Designing a nanobody against an archaeal response regulator

The target is a signal transduction response regulator from a Candidatus Lokiarchaeota archaeon.

Target sequence: MPSIFIVEDDRSIALLYQKFLKLHGFEVIDTATNGAEAVEKFAKFEKKPDLILMDHRMPIKNGMEASKEIIEMDESCHIIFASADKTIKHKALSLGITGFLEKPFSLEKLIEFLNKLFAKTHC

Starting nanobody, numbered sequentially rather than by an antibody scheme: QVQLQESGGGLVQPGGSLRLSCAASGSNFRIYIMGWYRQVPGKERELVATITSSDYTFFADSARGRFTISRGNAKNTVYLQMNNLKPEDTAVYYCWSVYESDDVGETWGQGTQVTVSS

Predicted complex (target, then binder):
């Protein structure tokens, strides 16, 4: 139901997120391995993702740089940072990102956060 | 074809410890993720812990602080050290892996029973 775009340069971590999110009722529409690829793909989406799961430390273009550009394209897209670097949290939130998950975090915490954000409705 | 061989399950008293092992075997493959799920009868499998080929670890909240996951020297073996076990940890524990051969694949072990009972 909610659509997610994963931006993560470590392929094994990206695969873990993709598998876990799909198991919990989220659609992963695409992935990117750096901020430049993320911005390029985001611009080309006909239907924008509901949320971006964004790593910060990536080659070519980092998560802060990519997020700034994406927000300028679409202010309504939710961006969640996942980073071990606490020092960027204040700056990231001031950009207008939706949330910040400090690594290490449990995958349950990620799902709990997403469920609260997208409030599931029973049929 | 990647195959997973689990060992180390059994019966233990509350507060006790167990160490589960899982070894991956096959030809011409690369492991991205190894880890453990568990399943109580009548419920869906739930994640317990994983470790990536880059040594990042992830844990369920129920496991955090009590369990540790590590890779063996051979890198195709993982261990789940379970400490301070509780009756609610009783389940079948399945080794799980995401790997690449021709394509990205996923495989499960046959499961090993862990029972925590007085």
């Amino acid at each position: 139901m909610p659509s997610i775009f994963i931006v993560e340069d470590d392929r094994s971590i990206a695969l873990l997120y993709q598998k876990f999110l799909k198991l919990h009722g989220f659609e992963v529409i695409d992935t990117a391995t750096n901020g430049a690829e993320a911005v390029e793909k985001f611009a080309k989406f006909e239907k924008k993702p509901d949320l971006i799961l964004m790593d910060h430390r990536m080659p070519i273009k980092n998560g802060m740089e990519a997020s700034k550009e994406i927000i300028e394209m679409d202010e309504s897209c939710h961006i969640i940072f996942a980073s071990a670097d606490k020092t960027i949290k204040h700056k990231a939130l001031s950009l207008g990102i939706t949330g910040f998950l400090e690594k290490p975090f449990s995958l349950e915490k990620l799902i709990e956060f997403l469920n609260k954000l997208f409030a599931k409705t029973h049929c | 074809q990647v195959q997973l061989q689990e060992s180390g399950g059994g019966l233990v008293q509350p507060g006790g410890s167990l160490r589960l092992s899982c070894a991956a075997s096959g030809s011409n493959f690369r492991i991205y993720i190894m880890g453990w799920y568990r399943q109580v009868p009548g419920k869906e499998r739930e994640l317990v812990a994983t470790i990536t080929s880059s040594d990042y670890t992830f844990f369920a909240d129920s496991a955090r602080g009590r369990f540790t996951i590590s890779r063996g020297n051979a890198k195709n073996t993982v261990y789940l050290q379970m400490n301070n076990l509780k009756p609610e940890d009783t389940a079948v524990y399945y080794c799980w892996s995401v790997y690449e051969s021709d394509d990205v694949g996923e495989t499960w072990g046959q499961g090993t029973q862990v029972t925590v009972s007085s």

All structures and binding changes here are computed predictions, with no measurement to confirm them.

What do the binder mutations I33→R in CDR1, T52→P in CDR2 and W96→Y in CDR3 do together? The mutant is inferior by the score, so the starting design remains the parent sequence. Neither is placed reliably on the target, leaving no contacts to explain the difference.

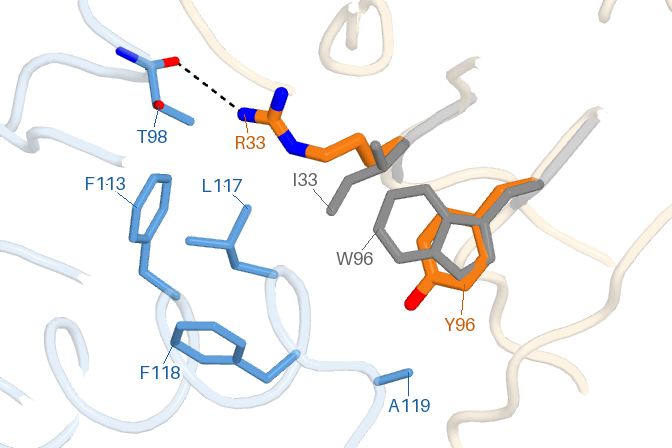
I33→R and W96→Y near target T98, F113, L117 and F118, with the old binder overlaid on the new pose, old side chains gray, new ones orange and target residues blue. In every panel, a dashed line is a polar contact in that particular model; the discussion ignores those that don't recur across predictions.

How does the binder fare with T52→N, S54→N and Y56→D, all in CDR2? It comes out behind in the prediction. With this more polar loop, the model still finds no convincing binding position, and no single mutation can be blamed.

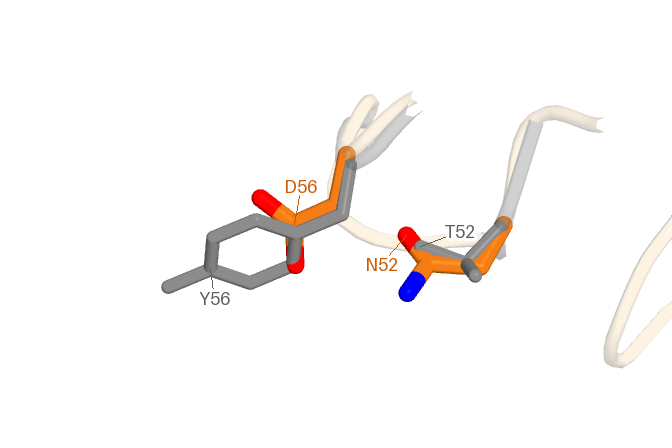
T52→N and Y56→D, with the old binder overlaid on the new pose and no target residue near enough to draw.

What about I33→A in CDR1, F58→L in CDR2 and D103→E in CDR3? This mutant is more likely to bind, by the model, and becomes the parent sequence. A defined interface appears: binder L58 rests against L16 on a target helix, A33 grazes the same leucine, and E103 makes no lasting contact. Smaller side chains at 33 and 58 may let the helix approach, although the three effects cannot be separated.

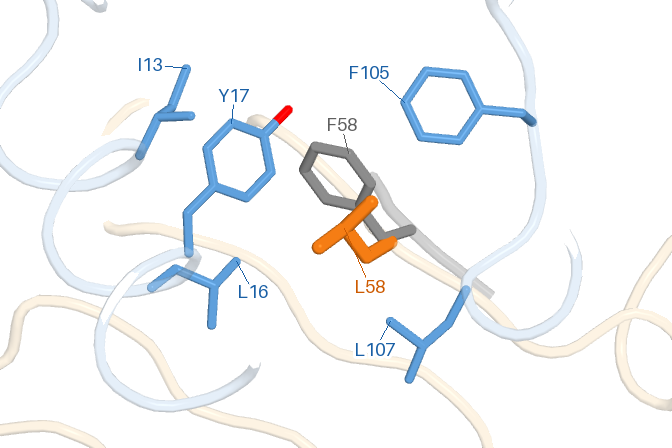
F58→L among target I13, L16, Y17, F105 and L107.

Does the isomer swap L58→I matter? Yes, the mutant is inferior by the score. Isoleucine still meets target L16 and also reaches L107, but binder Y56 loses its packing against target Y17, and binder F59 loses its backbone hydrogen bond to target L107. Branching nearer the backbone may disturb how this stretch of CDR2 lies.

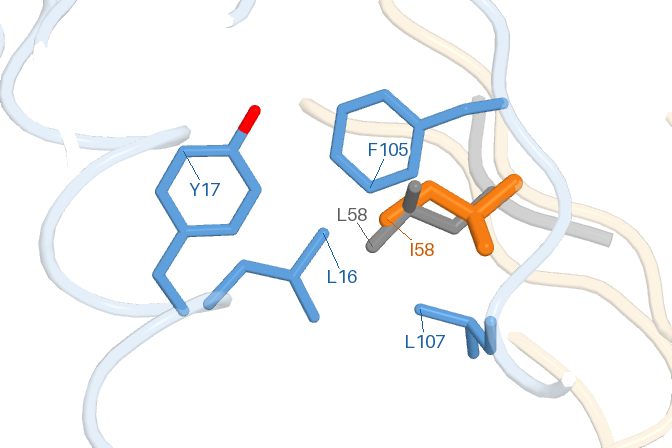
L58→I beside target L16, Y17, F105 and L107.

What does A33→S do in CDR1? The prediction comes out about level, and the parent sequence keeps alanine. Both small residues only brush target L16. Framework residue L47 of the binder loses contact with target F20, with little apparent cost.

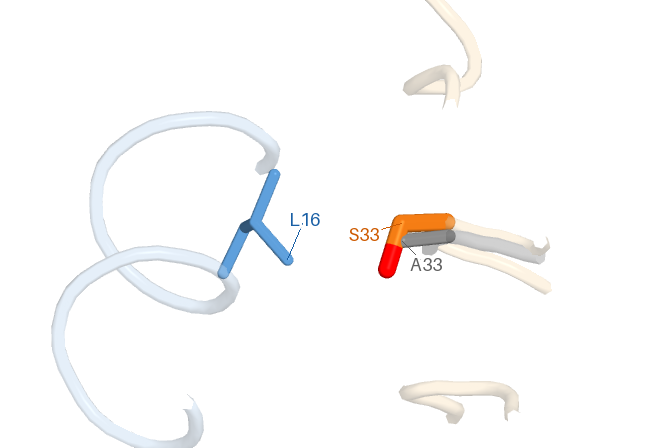
A33→S next to target L16.

What follows when Y56→F removes a hydroxyl from CDR2? The mutant comes out ahead in the prediction and is carried forward. Tyrosine lay against target I13, Y17 and K103 and hydrogen-bonded to Y17. Phenylalanine gives up that bond, keeps the packing and adds target L16, suggesting that this largely nonpolar patch prefers a plain ring.

Nearby, binder A33 settles against target L16 as L58 leaves it. Binder S53 and the backbone of Y32 replace S54 in hydrogen bonding to target S12.

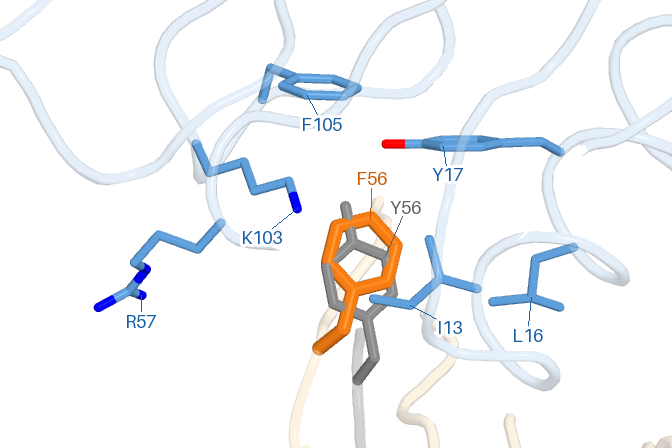
Y56→F among target I13, L16, Y17, R57, K103 and F105.

How do T50→N and S53→N in CDR2 combine with E100→M in CDR3? By the model, this mutant is far less likely to bind. In the parent sequence, T50 sits against target L16, S53 hydrogen-bonds to target S12, and E100 forms a salt bridge with target R11. With all three altered, the binder has no dependable placement, and any of them could be responsible.

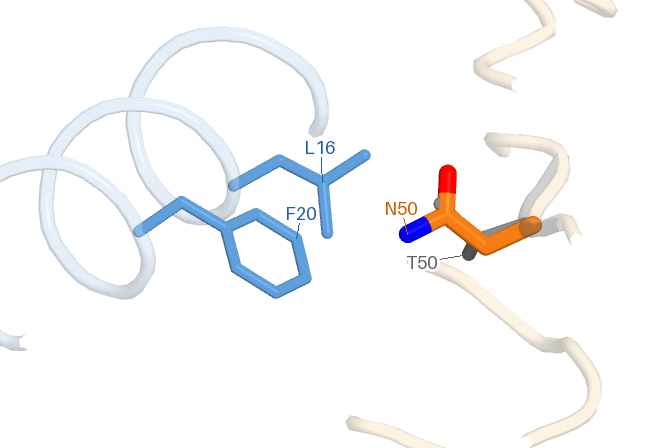
T50→N near target L16 and F20, with the mutant overlaid on the earlier pose.

What is the effect of T50→I with L58→P in CDR2? The pair is far inferior by the score. Binder L58 had been nestled against target F20, F105 and L107, whereas proline holds no contact, and I50 only skims target L16 and L107. The binder shifts, rearranging its hydrogen bonds to target S12 and pulling its L47 off target F20. Vacating that hydrophobic patch is a plausible cause, though T50→I may contribute.

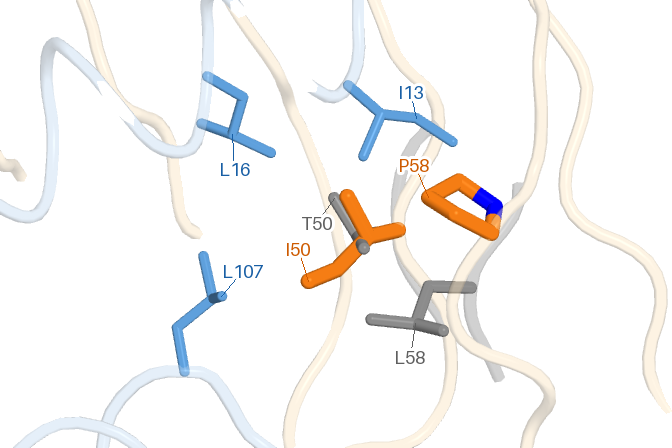
L58→P and T50→I near target I13, L16 and L107, with the old binder overlaid on the new pose.

How does W96→L in CDR3 compare with the parent sequence? It falls far behind in the prediction. Tryptophan spans target L16 and K19, while leucine reaches only K19. Binder A33 also loses its hold on target L16. New contacts from binder T50 to target F20 and from binder L58 to target L16 apparently do not compensate, so the cost may lie in how the surrounding packing rearranges.

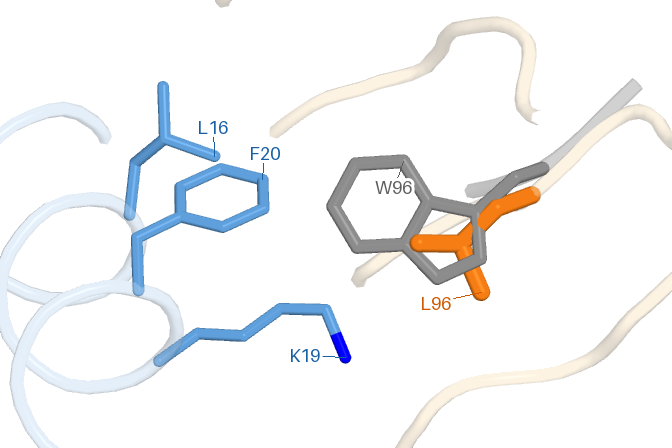
W96→L beside target L16, K19 and F20.

What if A33→L in CDR1 accompanies S53→T and L58→F in CDR2? The model makes binding much less likely. All three enlarge a contact residue: 33 faced target L16, 53 bonded to target S12, and 58 met target F20, F105 and L107. No reliable arrangement survives, which suggests crowding without showing where.

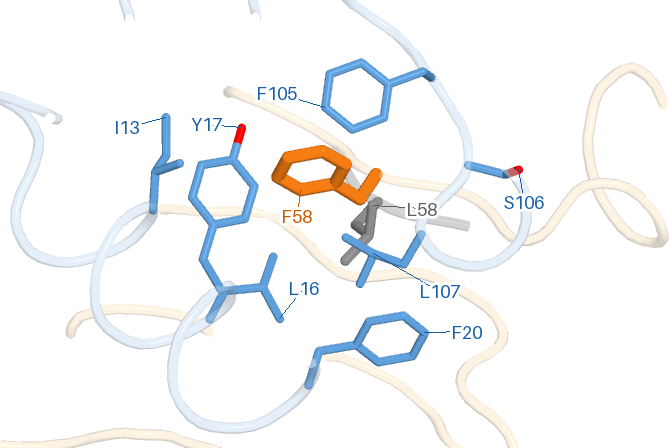
L58→F among target I13, L16, Y17, F20, F105 and L107.

What does E100→I do alone in CDR3? By the score, it is greatly inferior. Isoleucine cannot replace the glutamate's salt bridge to target R11, and the model no longer places the binder with confidence. Methionine here was also part of a mutant that fell far behind, so both results fit a preference for negative charge near that arginine.

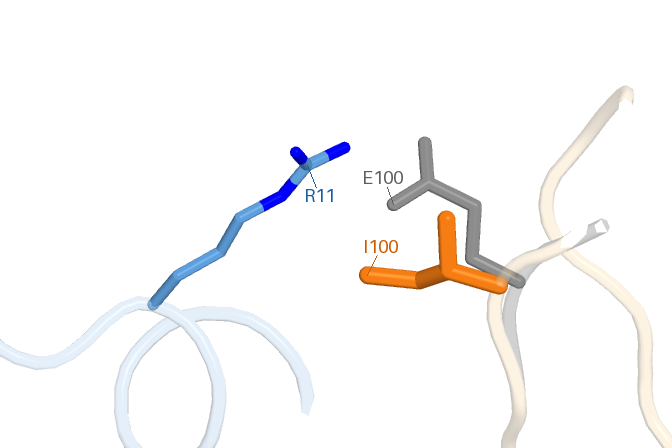
E100→I near target R11, with the mutant overlaid on the earlier pose.

Does T57→I in CDR2 make a difference? It is superior by the score and joins the parent sequence. Threonine only brushed target F105, and isoleucine lightly touches both P104 and F105. Elsewhere, binder E106 gains packing against target K19. A nonpolar side chain may suit the target's proline and phenylalanine, but such faint contacts explain the gain only partly.

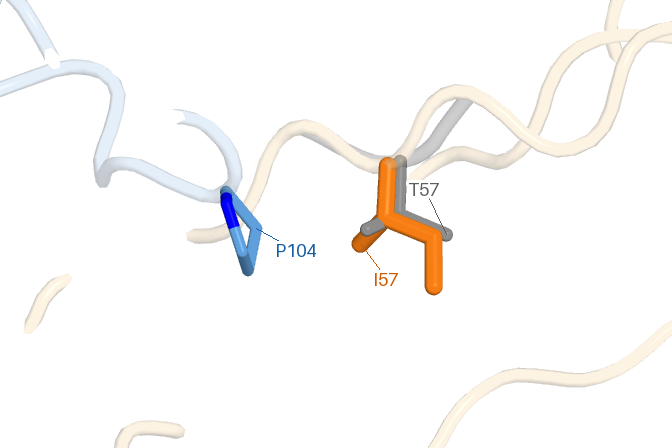
T57→I next to target P104.

How does the binder respond to T50→Q in CDR2? It becomes far less likely to bind, by the model. Threonine made only glancing contact with target L16, yet with glutamine the complex loses any clear arrangement. Together with the mutants carrying asparagine or isoleucine here, this suggests a tight space suited to threonine's size and shape.

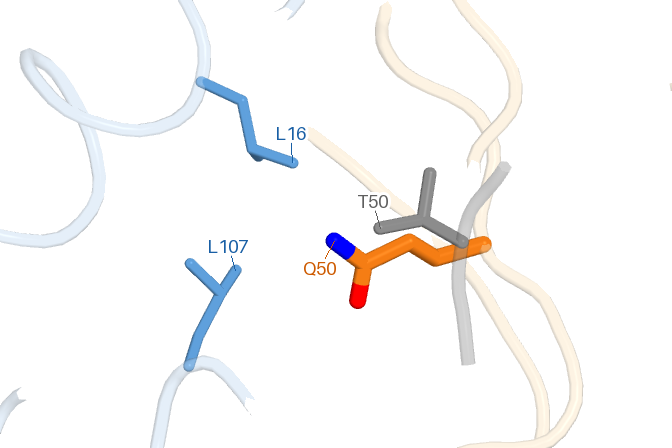
T50→Q near target L16 and L107.

What happens with A33→W in CDR1? This mutant comes out far behind in the prediction. Tryptophan still contacts target L16, but the binder moves: its T52 and W96 leave that leucine, and its Y32 backbone loses the hydrogen bond to target S12. Since serine was tolerated, bulk is the likely problem, keeping one contact at the expense of its neighbors.

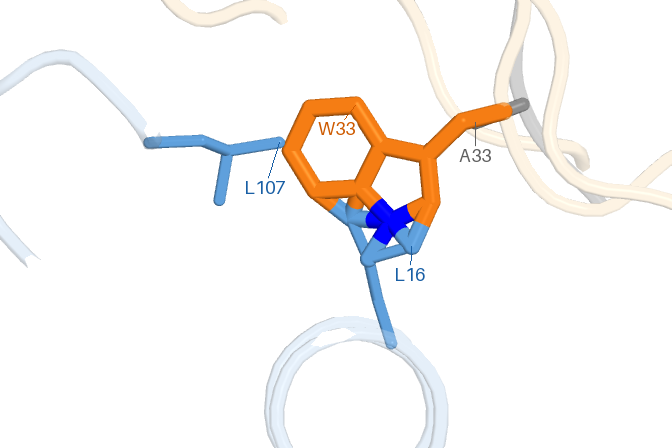
A33→W near target L16 and L107, with the old binder overlaid on the new pose.

What comes of pairing W96→A with V98→I in CDR3? The mutant is more likely to bind, by the model, and both mutations are kept. Alanine gives up the tryptophan's contacts with target L16 and K19, while I98 lightly touches both, as well as the target L15 that valine already grazed. Binder framework residue Y37 gains a hydrogen bond to target K19, and binder T52 gains packing against target I13.

Binder Y32 and S53 lose their bonds to target S12, and binder E106 packs less against K19. Given the result with leucine at 96, shrinking that residue is no general remedy. Alanine may leave room for Y37 that leucine did not, or I98 may compensate, but neither mutation is tested alone.

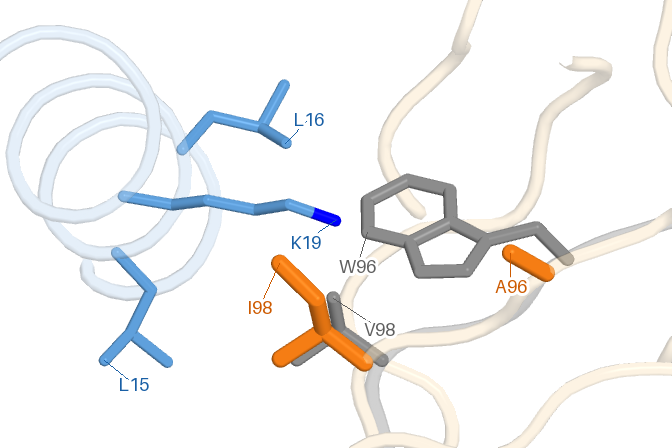
V98→I and W96→A beside target L15, L16 and K19.

What does L58→E bring to CDR2? The result is far inferior by the score. Leucine lay against target F20, F105 and L107, and with glutamate no trustworthy binding position is found. Burying a charge among these hydrophobic side chains probably costs too much.

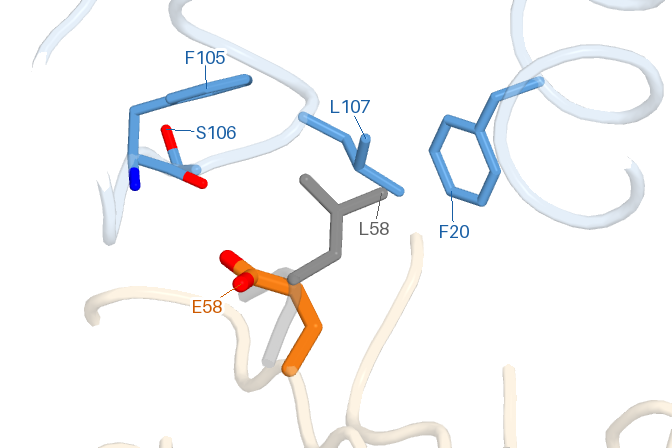
L58→E among target F20, F105, S106 and L107.

How do T52→I and F59→H in CDR2 fare with E106→Q in CDR3? They come out far behind in the prediction. Binder T52 had fitted against target S12, I13 and L16. Binder F59 had lain along target P104, F105 and S106, with a backbone hydrogen bond to L107, and binder E106 had formed a salt bridge with target K19. The mutant's placement is uncertain, and added bulk, a more polar ring or the missing charge could each be the cause.

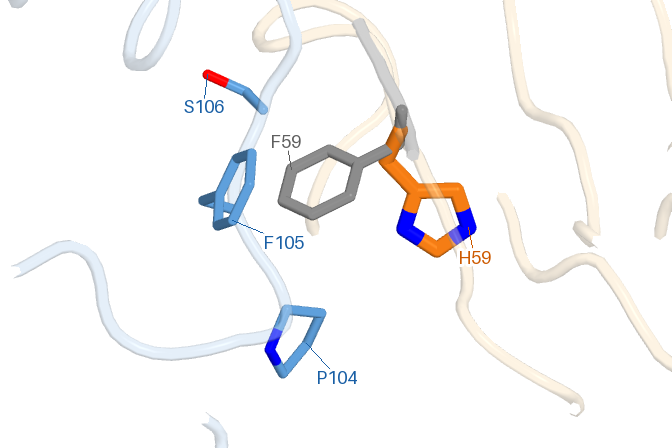
F59→H near target P104, F105 and S106, with the mutant overlaid on the earlier pose.

Does Y32→W in CDR1 change the picture? The mutant is about equal by the score, so tyrosine stays. Either ring lies against target R11, S12 and L15. Binder T52 gains a hydrogen bond to target S12 but leaves I13, and binder F59 leaves target P104, changes that seem to cancel.

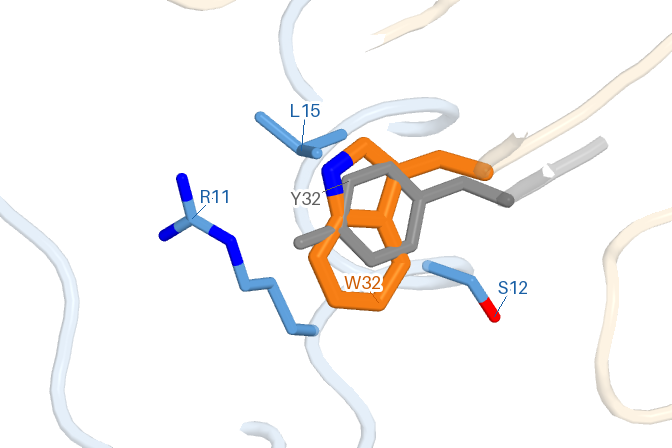
Y32→W beside target R11, S12 and L15.

The best design overall carries I33→A, Y56→F, T57→I, F58→L, W96→A, V98→I and D103→E. It has a confidently predicted interface and, by the model, is far more likely to bind than the starting nanobody.

Final sequence: QVQLQESGGGLVQPGGSLRLSCAASGSNFRIYAMGWYRQVPGKERELVATITSSDFILFADSARGRFTISRGNAKNTVYLQMNNLKPEDTAVYYCASIYESDEVGETWGQGTQVTVSS

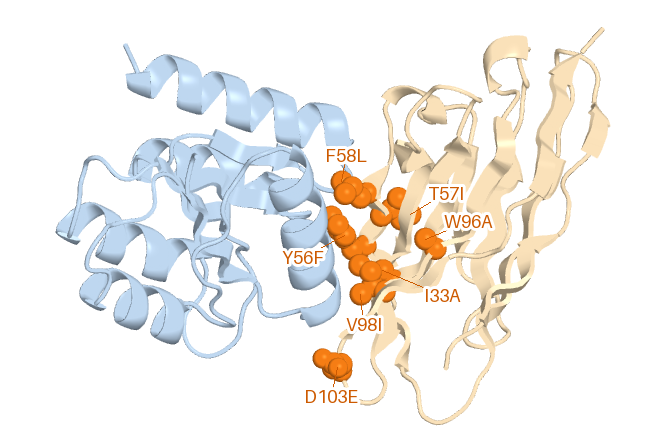
The whole final complex, with the target pale blue, the binder pale orange and side chains that differ from the start as orange spheres.

The predictions favor a binder that covers the target's hydrophobic face around I13, L16, F20, F105 and L107, mainly with CDR2. That means phenylalanine at binder position 56, leucine at 58 and isoleucine between them, with F59 pairing its backbone with target L107 and framework L47 supporting the patch. Near target L16, they favor compact binder residues: alanine or serine at 33 and threonine at 50. Alanine at 96 is supported only alongside isoleucine at 98.

Around this core, the favored binder has an aromatic ring at 32, S54 bonding to target D10 and S12, D61 bonding to target S106, and Y37 and E106 engaging target K19. Binder E100 is worth keeping, although its salt bridge is not among the final contacts. The predictions argue against bulk at binder positions 33 and 50, charge or altered branching at 58, and a nonpolar residue at 100.